# Substitutions in a minibinder against FliJ

The target is the bacterial flagellar protein FliJ.

Target sequence: MAPKPHPLQAAVQVAQSREEEAAKWLAEAQQRLAEQENRLQQLTLFRGEYANQFQQEGGSGISARRFQDYAAFLNNLDQGVAQSRRQLERLQQELQRKRQDWVQTHAKTKALEEVLARDRKARSRREDQREQRDSDERNLRGSNARPRSADGEGS

Starting minibinder: DDDDDDDDDDDDVAEFMAKARPEAIEAARRSRSKDGRPSVSIIKFIARIAWRFYRLTGNPSLAIEFFFSLIDLVEDVLKELAEEE

The predicted pose of the binder on its target:
Amino acid sequence: MAPKPHPLQAAVQVAQSREEEAAKWLAEAQQRLAEQENRLQQLTLFRGEYANQFQQEGGSGISARRFQDYAAFLNNLDQGVAQSRRQLERLQQELQRKRQDWVQTHAKTKALEEVLARDRKARSRREDQREQRDSDERNLRGSNARPRSADGEGS
Amino acid sequence: DDDDDDDDDDDDVAEFMAKARPEAIEAARRSRSKDGRPSVSIIKFIARIAWRFYRLTGNPSLAIEFFFSLIDLVEDVLKELAEEE
């Protein structure tokens, strides 16, 4: 039968797999947050440029209908900004949760890796001590090499 | 029945979009972006295009969607240029 793997090796591998999965989800949350921040900035710049265009056109005289059209579009842009900020807040909360998940899986992996390393070191020391003892015994007198009752066959 | 087919309005919108997209791409290529992201001036240029699109269509949500579609197009172009360097 092949030698059995160390019992903790499977536990370490499962913890490592869970940590890798948590790291993947954390990276995805970071990406989504960065994309949302970029979108908020772009929309804020859009609103600013719209206000500049309206101010320039207002200086040349505009009808009440065009003013109402500008106000309606500004209101839509302000609603978009507010919605984008709420989404940013949700993504920030999601990122925090994913970071906490990764921290927990990372800590568990490190704890199990340390236990495994300590157990392997202890097992190696026991094997070294057994090998040394067997070597010392062989040097002193060879294990059971001399028969104590050579007999029977005298015949 | 009057010919209330909106083909002319759809053609005007499509013509505007067809002209606007190359203008945004050309502006992106003329920029000296080093990180593959559009500069503030490019974003403001695209915002002026989307504002004119709003004046053409009367639809603020569609104009905001068009703004982001042009931003996406420009980002793709800038990323390709950054990879060539």

No experiment stands behind the structures or binding outcomes here; all are computed predictions.

## W51->F/P60->D/F68->M

With W51->F/P60->D/F68->M, the binder is predicted to form its complex less readily. On binder helix 2, W51 lies against the target's Y50, Y70 and F73. The smaller F51 keeps Y50 and meets Q53 but loses the other rings. On helix 3, D60 adds a hydrogen bond to target N76, and M68 retains the contacts with target R39 and L43. Lost aromatic packing may outweigh the new bond. The starting sequence remains the working design.

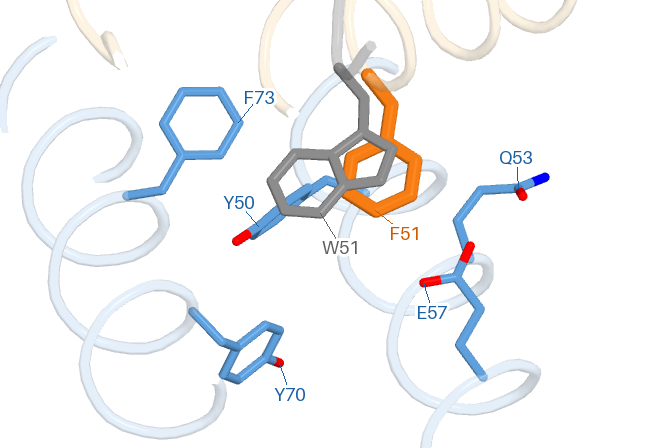
W51->F near target Y50, Y70 and F73, with the old side chain gray, the new one orange and target residues blue. Only one of the repeated predictions is pictured each time, with dashes for its possible hydrogen bonds; the text follows the consensus of the predictions, so the two can differ.

## V40->L/I64->M/F67->Y

Between the working design and V40->L/I64->M/F67->Y, the working design is by far the better predicted binder. Its V40, on helix 2, touches target L45, while on helix 3, I64 meets target F73 and L77 and F67 meets Q42 and F46. The substitutions look conservative, yet the variant has no reliable docking position, so the damage cannot be localized.

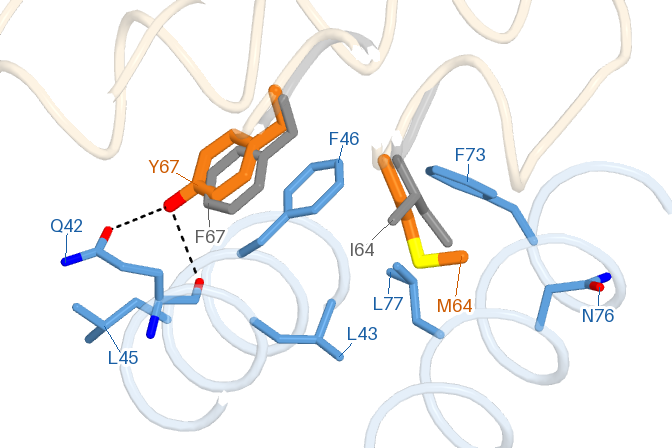
I64->M and F67->Y near target Q42, F46, F73 and L77.

## A50->N/S61->Y/D72->N

A50->N/S61->Y/D72->N is likely a large setback. N50, on binder helix 2, stays against target F46 and adds a backbone hydrogen bond with target Y50. On helix 3, Y61 turns a marginal contact with target N76 into packing and a hydrogen bond. Neutral N72, however, gives up the salt bridge to target R39. That loss, or the cost of a polar amide beside F46, could explain the drop.

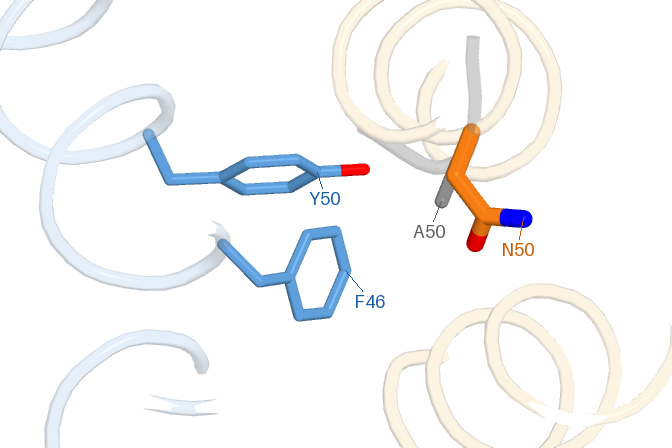
A50->N beside target F46 and Y50.

## I43->A/K44->E/F68->W

Introducing I43->A/K44->E/F68->W is predicted to lower binding sharply. In the working design, helix 2 residues I43 and K44 rest against target Q42/L45 and E49 respectively, and F68 against R39 and L43. The variant cannot be placed with confidence. Reduced packing, an acid facing E49 and an oversized ring are all possible causes.

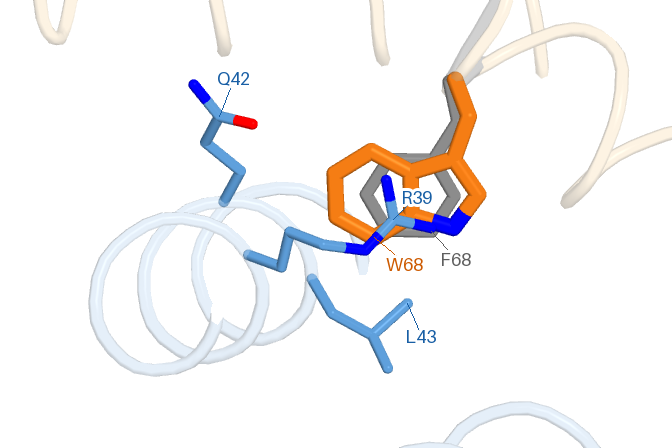
F68->W near target R39, Q42 and L43.

## V40->M/F67->H

Once V40->M/F67->H is made, the modelled interaction is severely undermined. No dependable binding mode emerges. Methionine lengthens the side chain facing target L45, and histidine puts a smaller, more polar ring where F67 meets target Q42 and F46. Either could disturb the hydrophobic fit.

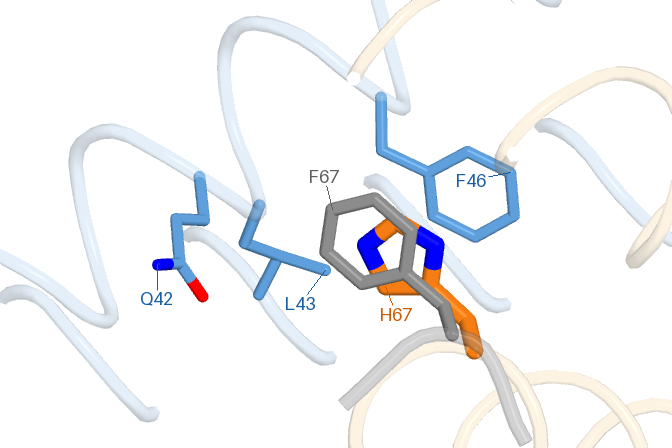
F67->H near target Q42, L43 and F46.

## V40->R/R48->A/A50->V

The prediction places V40->R/R48->A/A50->V below the working design. R40 finds no stable partner in place of target L45. A48, on helix 2, loses the salt bridge to target E49 and only grazes Q53. V50 still touches target F46, but binder I43 loses target Q42 and binder W51 loses Y70. The cost seems spread along helix 2.

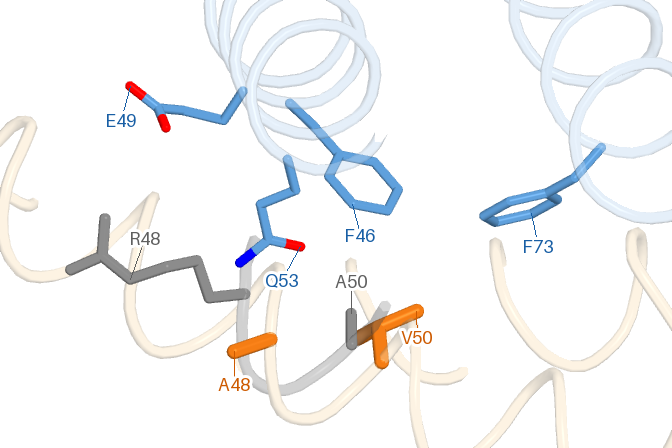
A50->V and R48->A near target F46, E49 and Q53.

## A50->Y/D72->Q

With A50->Y/D72->Q, the complex is expected to form much less readily. The binder docks differently, its new tyrosine lying against target F73 and L77 instead of F46. Q72 has no lasting contact to replace the salt bridge with target R39. The ring probably does not fit in the space alanine occupies, though the lost charge may also matter.

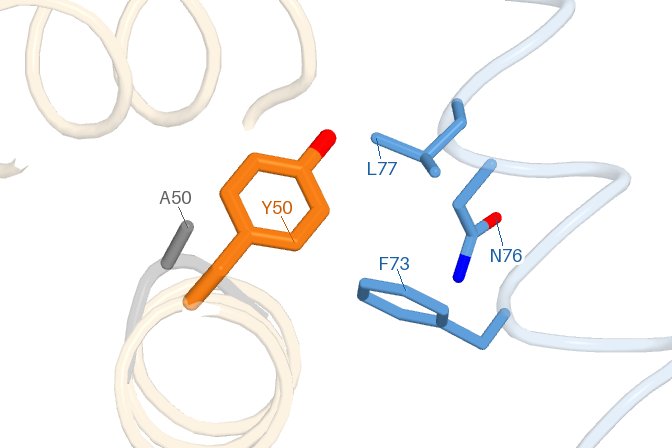
A50->Y near target F73, N76 and L77, with the old binder laid onto the new pose.

## A50->L/Y54->F

Of the working design and A50->L/Y54->F, the variant is much the weaker predicted binder. L50 still meets target F46, and the phenylalanine at binder position 54, on helix 2, still meets F73. Removing the tyrosine hydroxyl removes a hydrogen bond to the backbone of target D69, and binder I43 loses target Q42. Both the missing bond and crowding at position 50 are plausible costs.

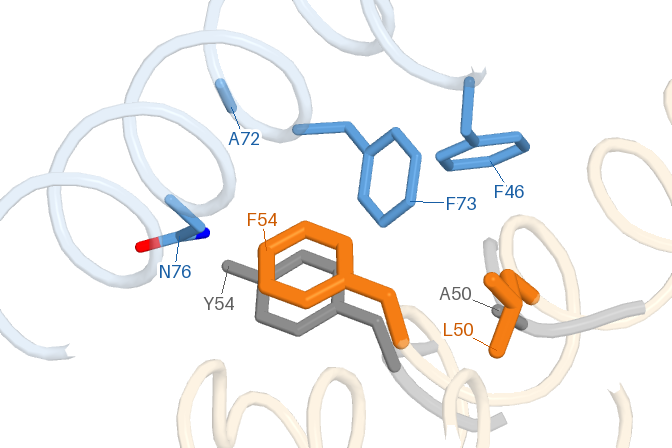
Y54->F and A50->L near target F46, A72 and F73, with the old binder laid onto the new pose.

## R55->F/E75->V

R55->F/E75->V is likely a wash. Replacing R55 on helix 2 removes a positive charge close to target R66, while replacing E75 on helix 3 removes hydrogen bonds to target N38 and Q42. Neither new side chain makes a steady contact, and binder W51 loses target Y70. The effects may cancel, or these contacts may contribute little. The working design is unchanged.

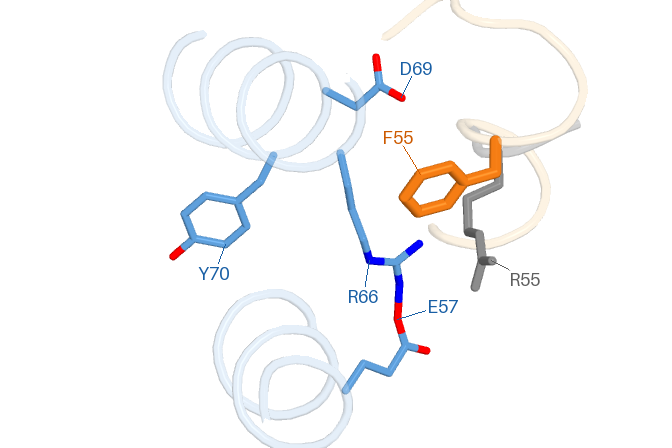
R55->F near target E57, R66 and D69.

## A50->D/F67->Y

Introducing A50->D/F67->Y lowers predicted binding. D50 keeps target F46 and hydrogen-bonds to target Y50. Y67 preserves its ring's packing and bonds to the backbone of target Q42. Nearby contacts rearrange: binder W51 trades target F73 for target F54, binder Y54 gains target Y50, and binder I43 and P60 lose Q42 and N76. The new bonds may not repay the cost of placing polar groups against an aromatic surface.

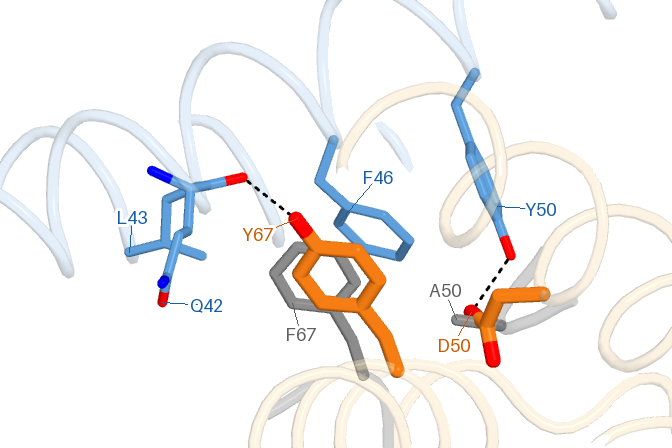
F67->Y and A50->D near target Q42, F46 and Y50.

## I64->H/F67->Y

After I64->H/F67->Y, the computed interaction is greatly weakened. The variant has no trustworthy placement. Both substitutions add polarity where helix 3 covers target F46, F73 and L77. Since Y67 can dock in the preceding variant, suspicion falls on losing I64, although its effect is not isolated.

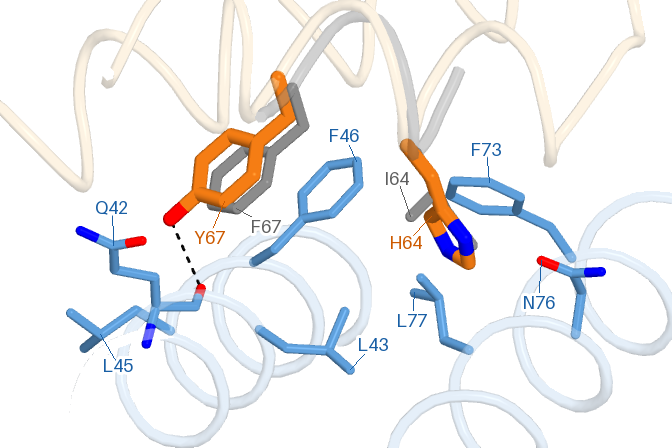
I64->H and F67->Y near target Q42, F46, F73 and L77.

## I43->S/K44->E

I43->S/K44->E falls below the working design in predicted binding. S43 hydrogen-bonds to target Q42 but no longer covers L45, and E44 hardly reaches target E49, whose charge it now shares. Binder R37 gains target N38, while W51 loses Y70 and E75 loses its bond to Q42. Reduced hydrophobic cover and charge repulsion are reasonable explanations.

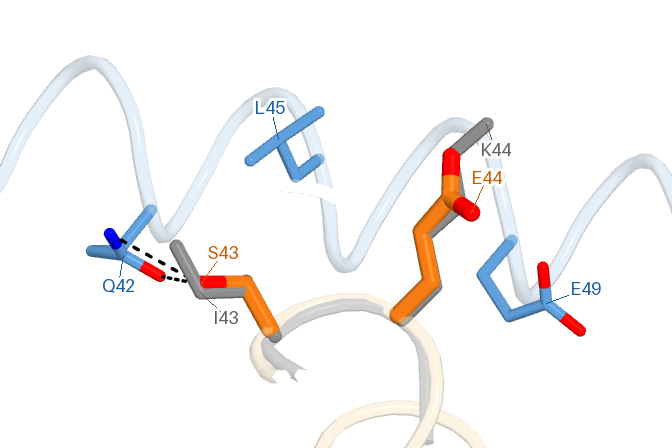
I43->S and K44->E near target Q42, L45 and E49.

## A47->S/P60->G

With A47->S/P60->G, the complex is predicted to form more readily. S47, on helix 2, keeps target F46 but loses E49. G60 only brushes target F73 and N76, which proline packs against, and binder W51 loses Y70. These contacts do not explain the gain, and neither substitution can be credited alone. This variant becomes the working design.

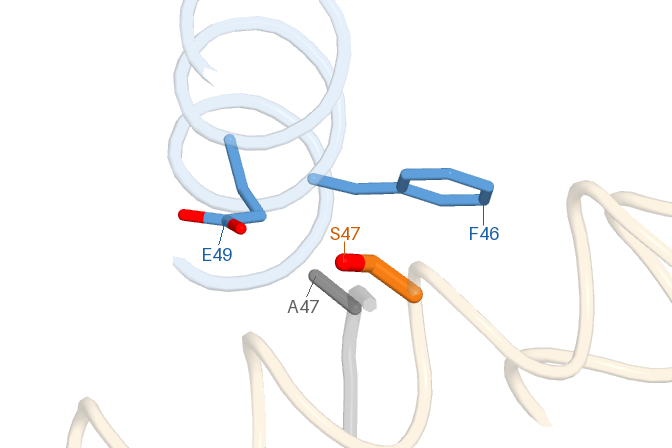
A47->S beside target F46 and E49.

## W51->I/A63->F

Compared with W51->I/A63->F, the new working design is the better predicted binder. I51 keeps target F73 but loses Y50, and F63, on helix 3, reaches N76 as well as F73. The binder shifts: its I43, I46 and Y54 gain target E49, F46 and N76 respectively, but its K44 and A50 lose E49 and F46, and the R48 salt bridge breaks. Moving bulk between the helices may seat the binder less well.

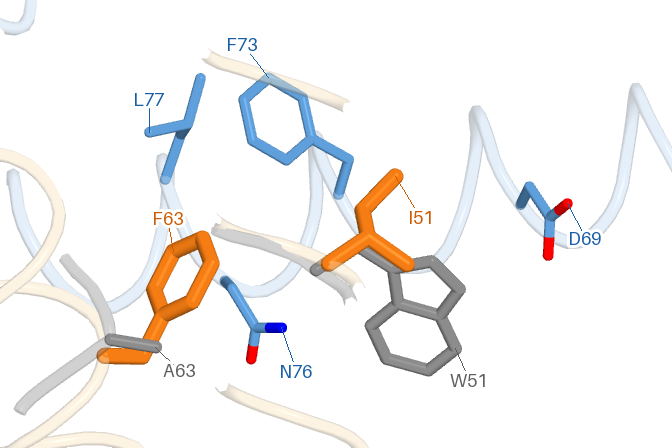
W51->I and A63->F near target D69, F73 and N76, with the old binder laid onto the new pose.

## R48->Y/A63->D

R48->Y/A63->D is likely a major setback. The model yields no credible docked arrangement. Tyrosine cannot reproduce the salt bridge from R48 to target E49, and aspartate introduces a charge where A63 touches target F73. Burying that charge would be costly, but either substitution could be responsible.

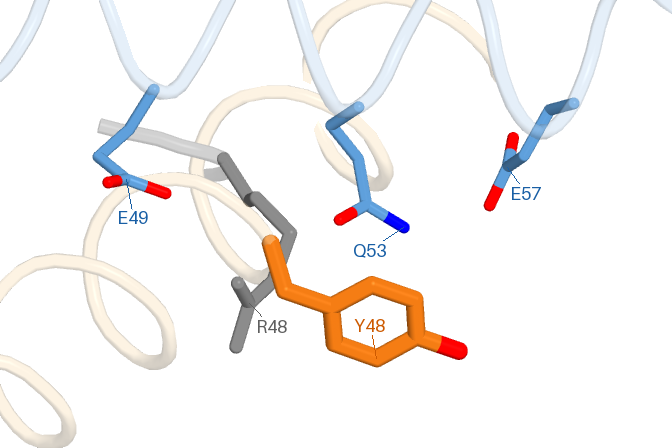
R48->Y near target E49, Q53 and E57.

## I43->V/R48->A/A63->F

Introducing I43->V/R48->A/A63->F leaves predicted binding about the same. V43 keeps target L45 and adds Q42. A48 loses the E49 salt bridge and Q53 contact, only skimming target Y50, while F63 spreads across target F46, F73, N76 and L77. Broader packing may offset the lost charge pair. The substitutions are not carried forward.

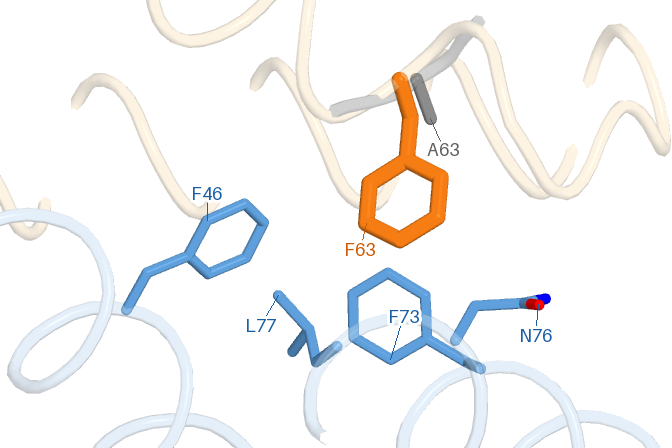
A63->F among target F46, F73, N76 and L77.

## R37->Y/K44->L/W51->I

Once R37->Y/K44->L/W51->I is made, the modelled interaction is strengthened. In a binder loop, R37 scarcely touches target N38, whereas Y37 lies against it and hydrogen-bonds to Q41 and Q42. L44 exchanges a salt bridge with target E49 for hydrophobic contact with L45. I51 gives up target F73 but meets F46, E49 and Y50, and binder I64 gains F73. Because I51 also appears in a weaker variant, its value may depend on its neighbors. All these substitutions enter the working design.

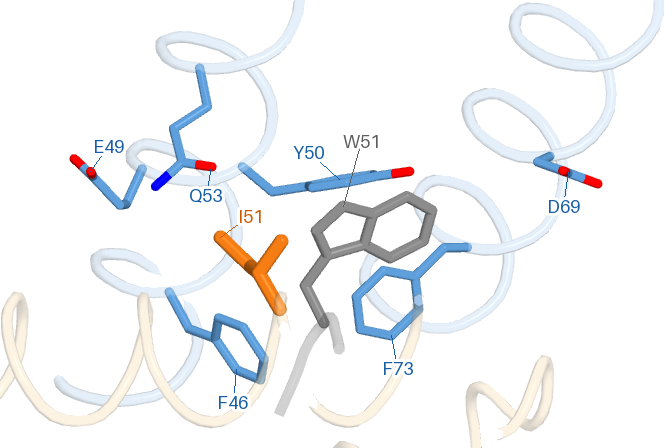
W51->I near target F46, E49, Y50 and F73.

## R48->I/R55->K/F67->I

The prediction puts R48->I/R55->K/F67->I far below the working design. No convincing complex emerges. I48 cannot form the salt bridge to target E49, K55 shortens a side chain now paired with target E57, and I67 removes the ring against target Q42 and F46. Since losing R48 is tolerated in an earlier variant, F67 may be the larger loss.

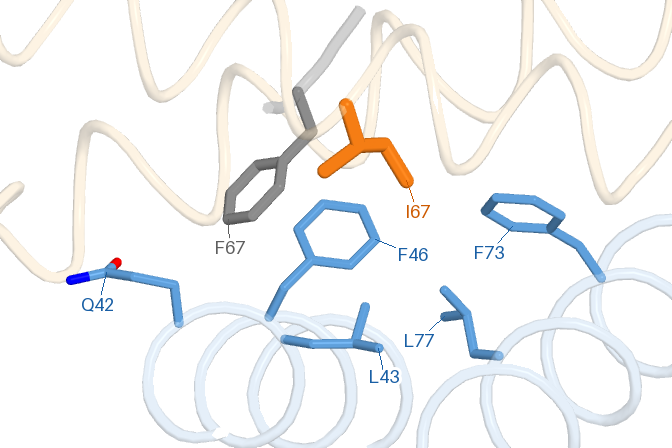
F67->I near target Q42, L43 and F46.

## Final design and what FliJ favors

The best design carries R37->Y/K44->L/A47->S/W51->I/P60->G. It has a confidently modelled interface and is predicted to bind far better than the start.

Final sequence: DDDDDDDDDDDDVAEFMAKARPEAIEAARRSRSKDGYPSVSIILFISRIAIRFYRLTGNGSLAIEFFFSLIDLVEDVLKELAEEE

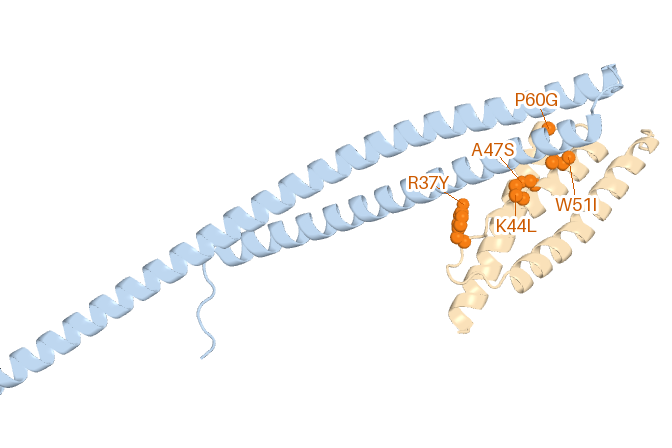
The final complex, with the target pale blue, the binder pale orange and side chains that differ from the start as orange spheres.

The predictions favor hydrophobic cover over FliJ's helical patch of L43, L45, F46, Y50, F73 and L77. Binder V40, I43 and L44 cover L45, I51 meets F46 and Y50, I64 covers F73 and L77, and F67 and F68 lie against F46 and L43. Beside F46, small residues are favored: serine at binder position 47 and alanine at 50. Position 63 can hold alanine or, with suitable neighbors, phenylalanine.

Around this patch, the favored polar contacts join binder Y37 to target Q41 and Q42, binder Y54 to the D69 backbone, and binder D72 to R39. Binder R48 pairs with target E49, though that bridge appears replaceable.

The predictions argue against enlarging position 50, placing acids at 44 or 63, neutralizing D72, or trading hydrophobic packing for hydrogen bonds. Every variant altering V40, I64, F67 or F68 also fares worse. Since substitutions always come in groups, these preferences are inferences about individual positions.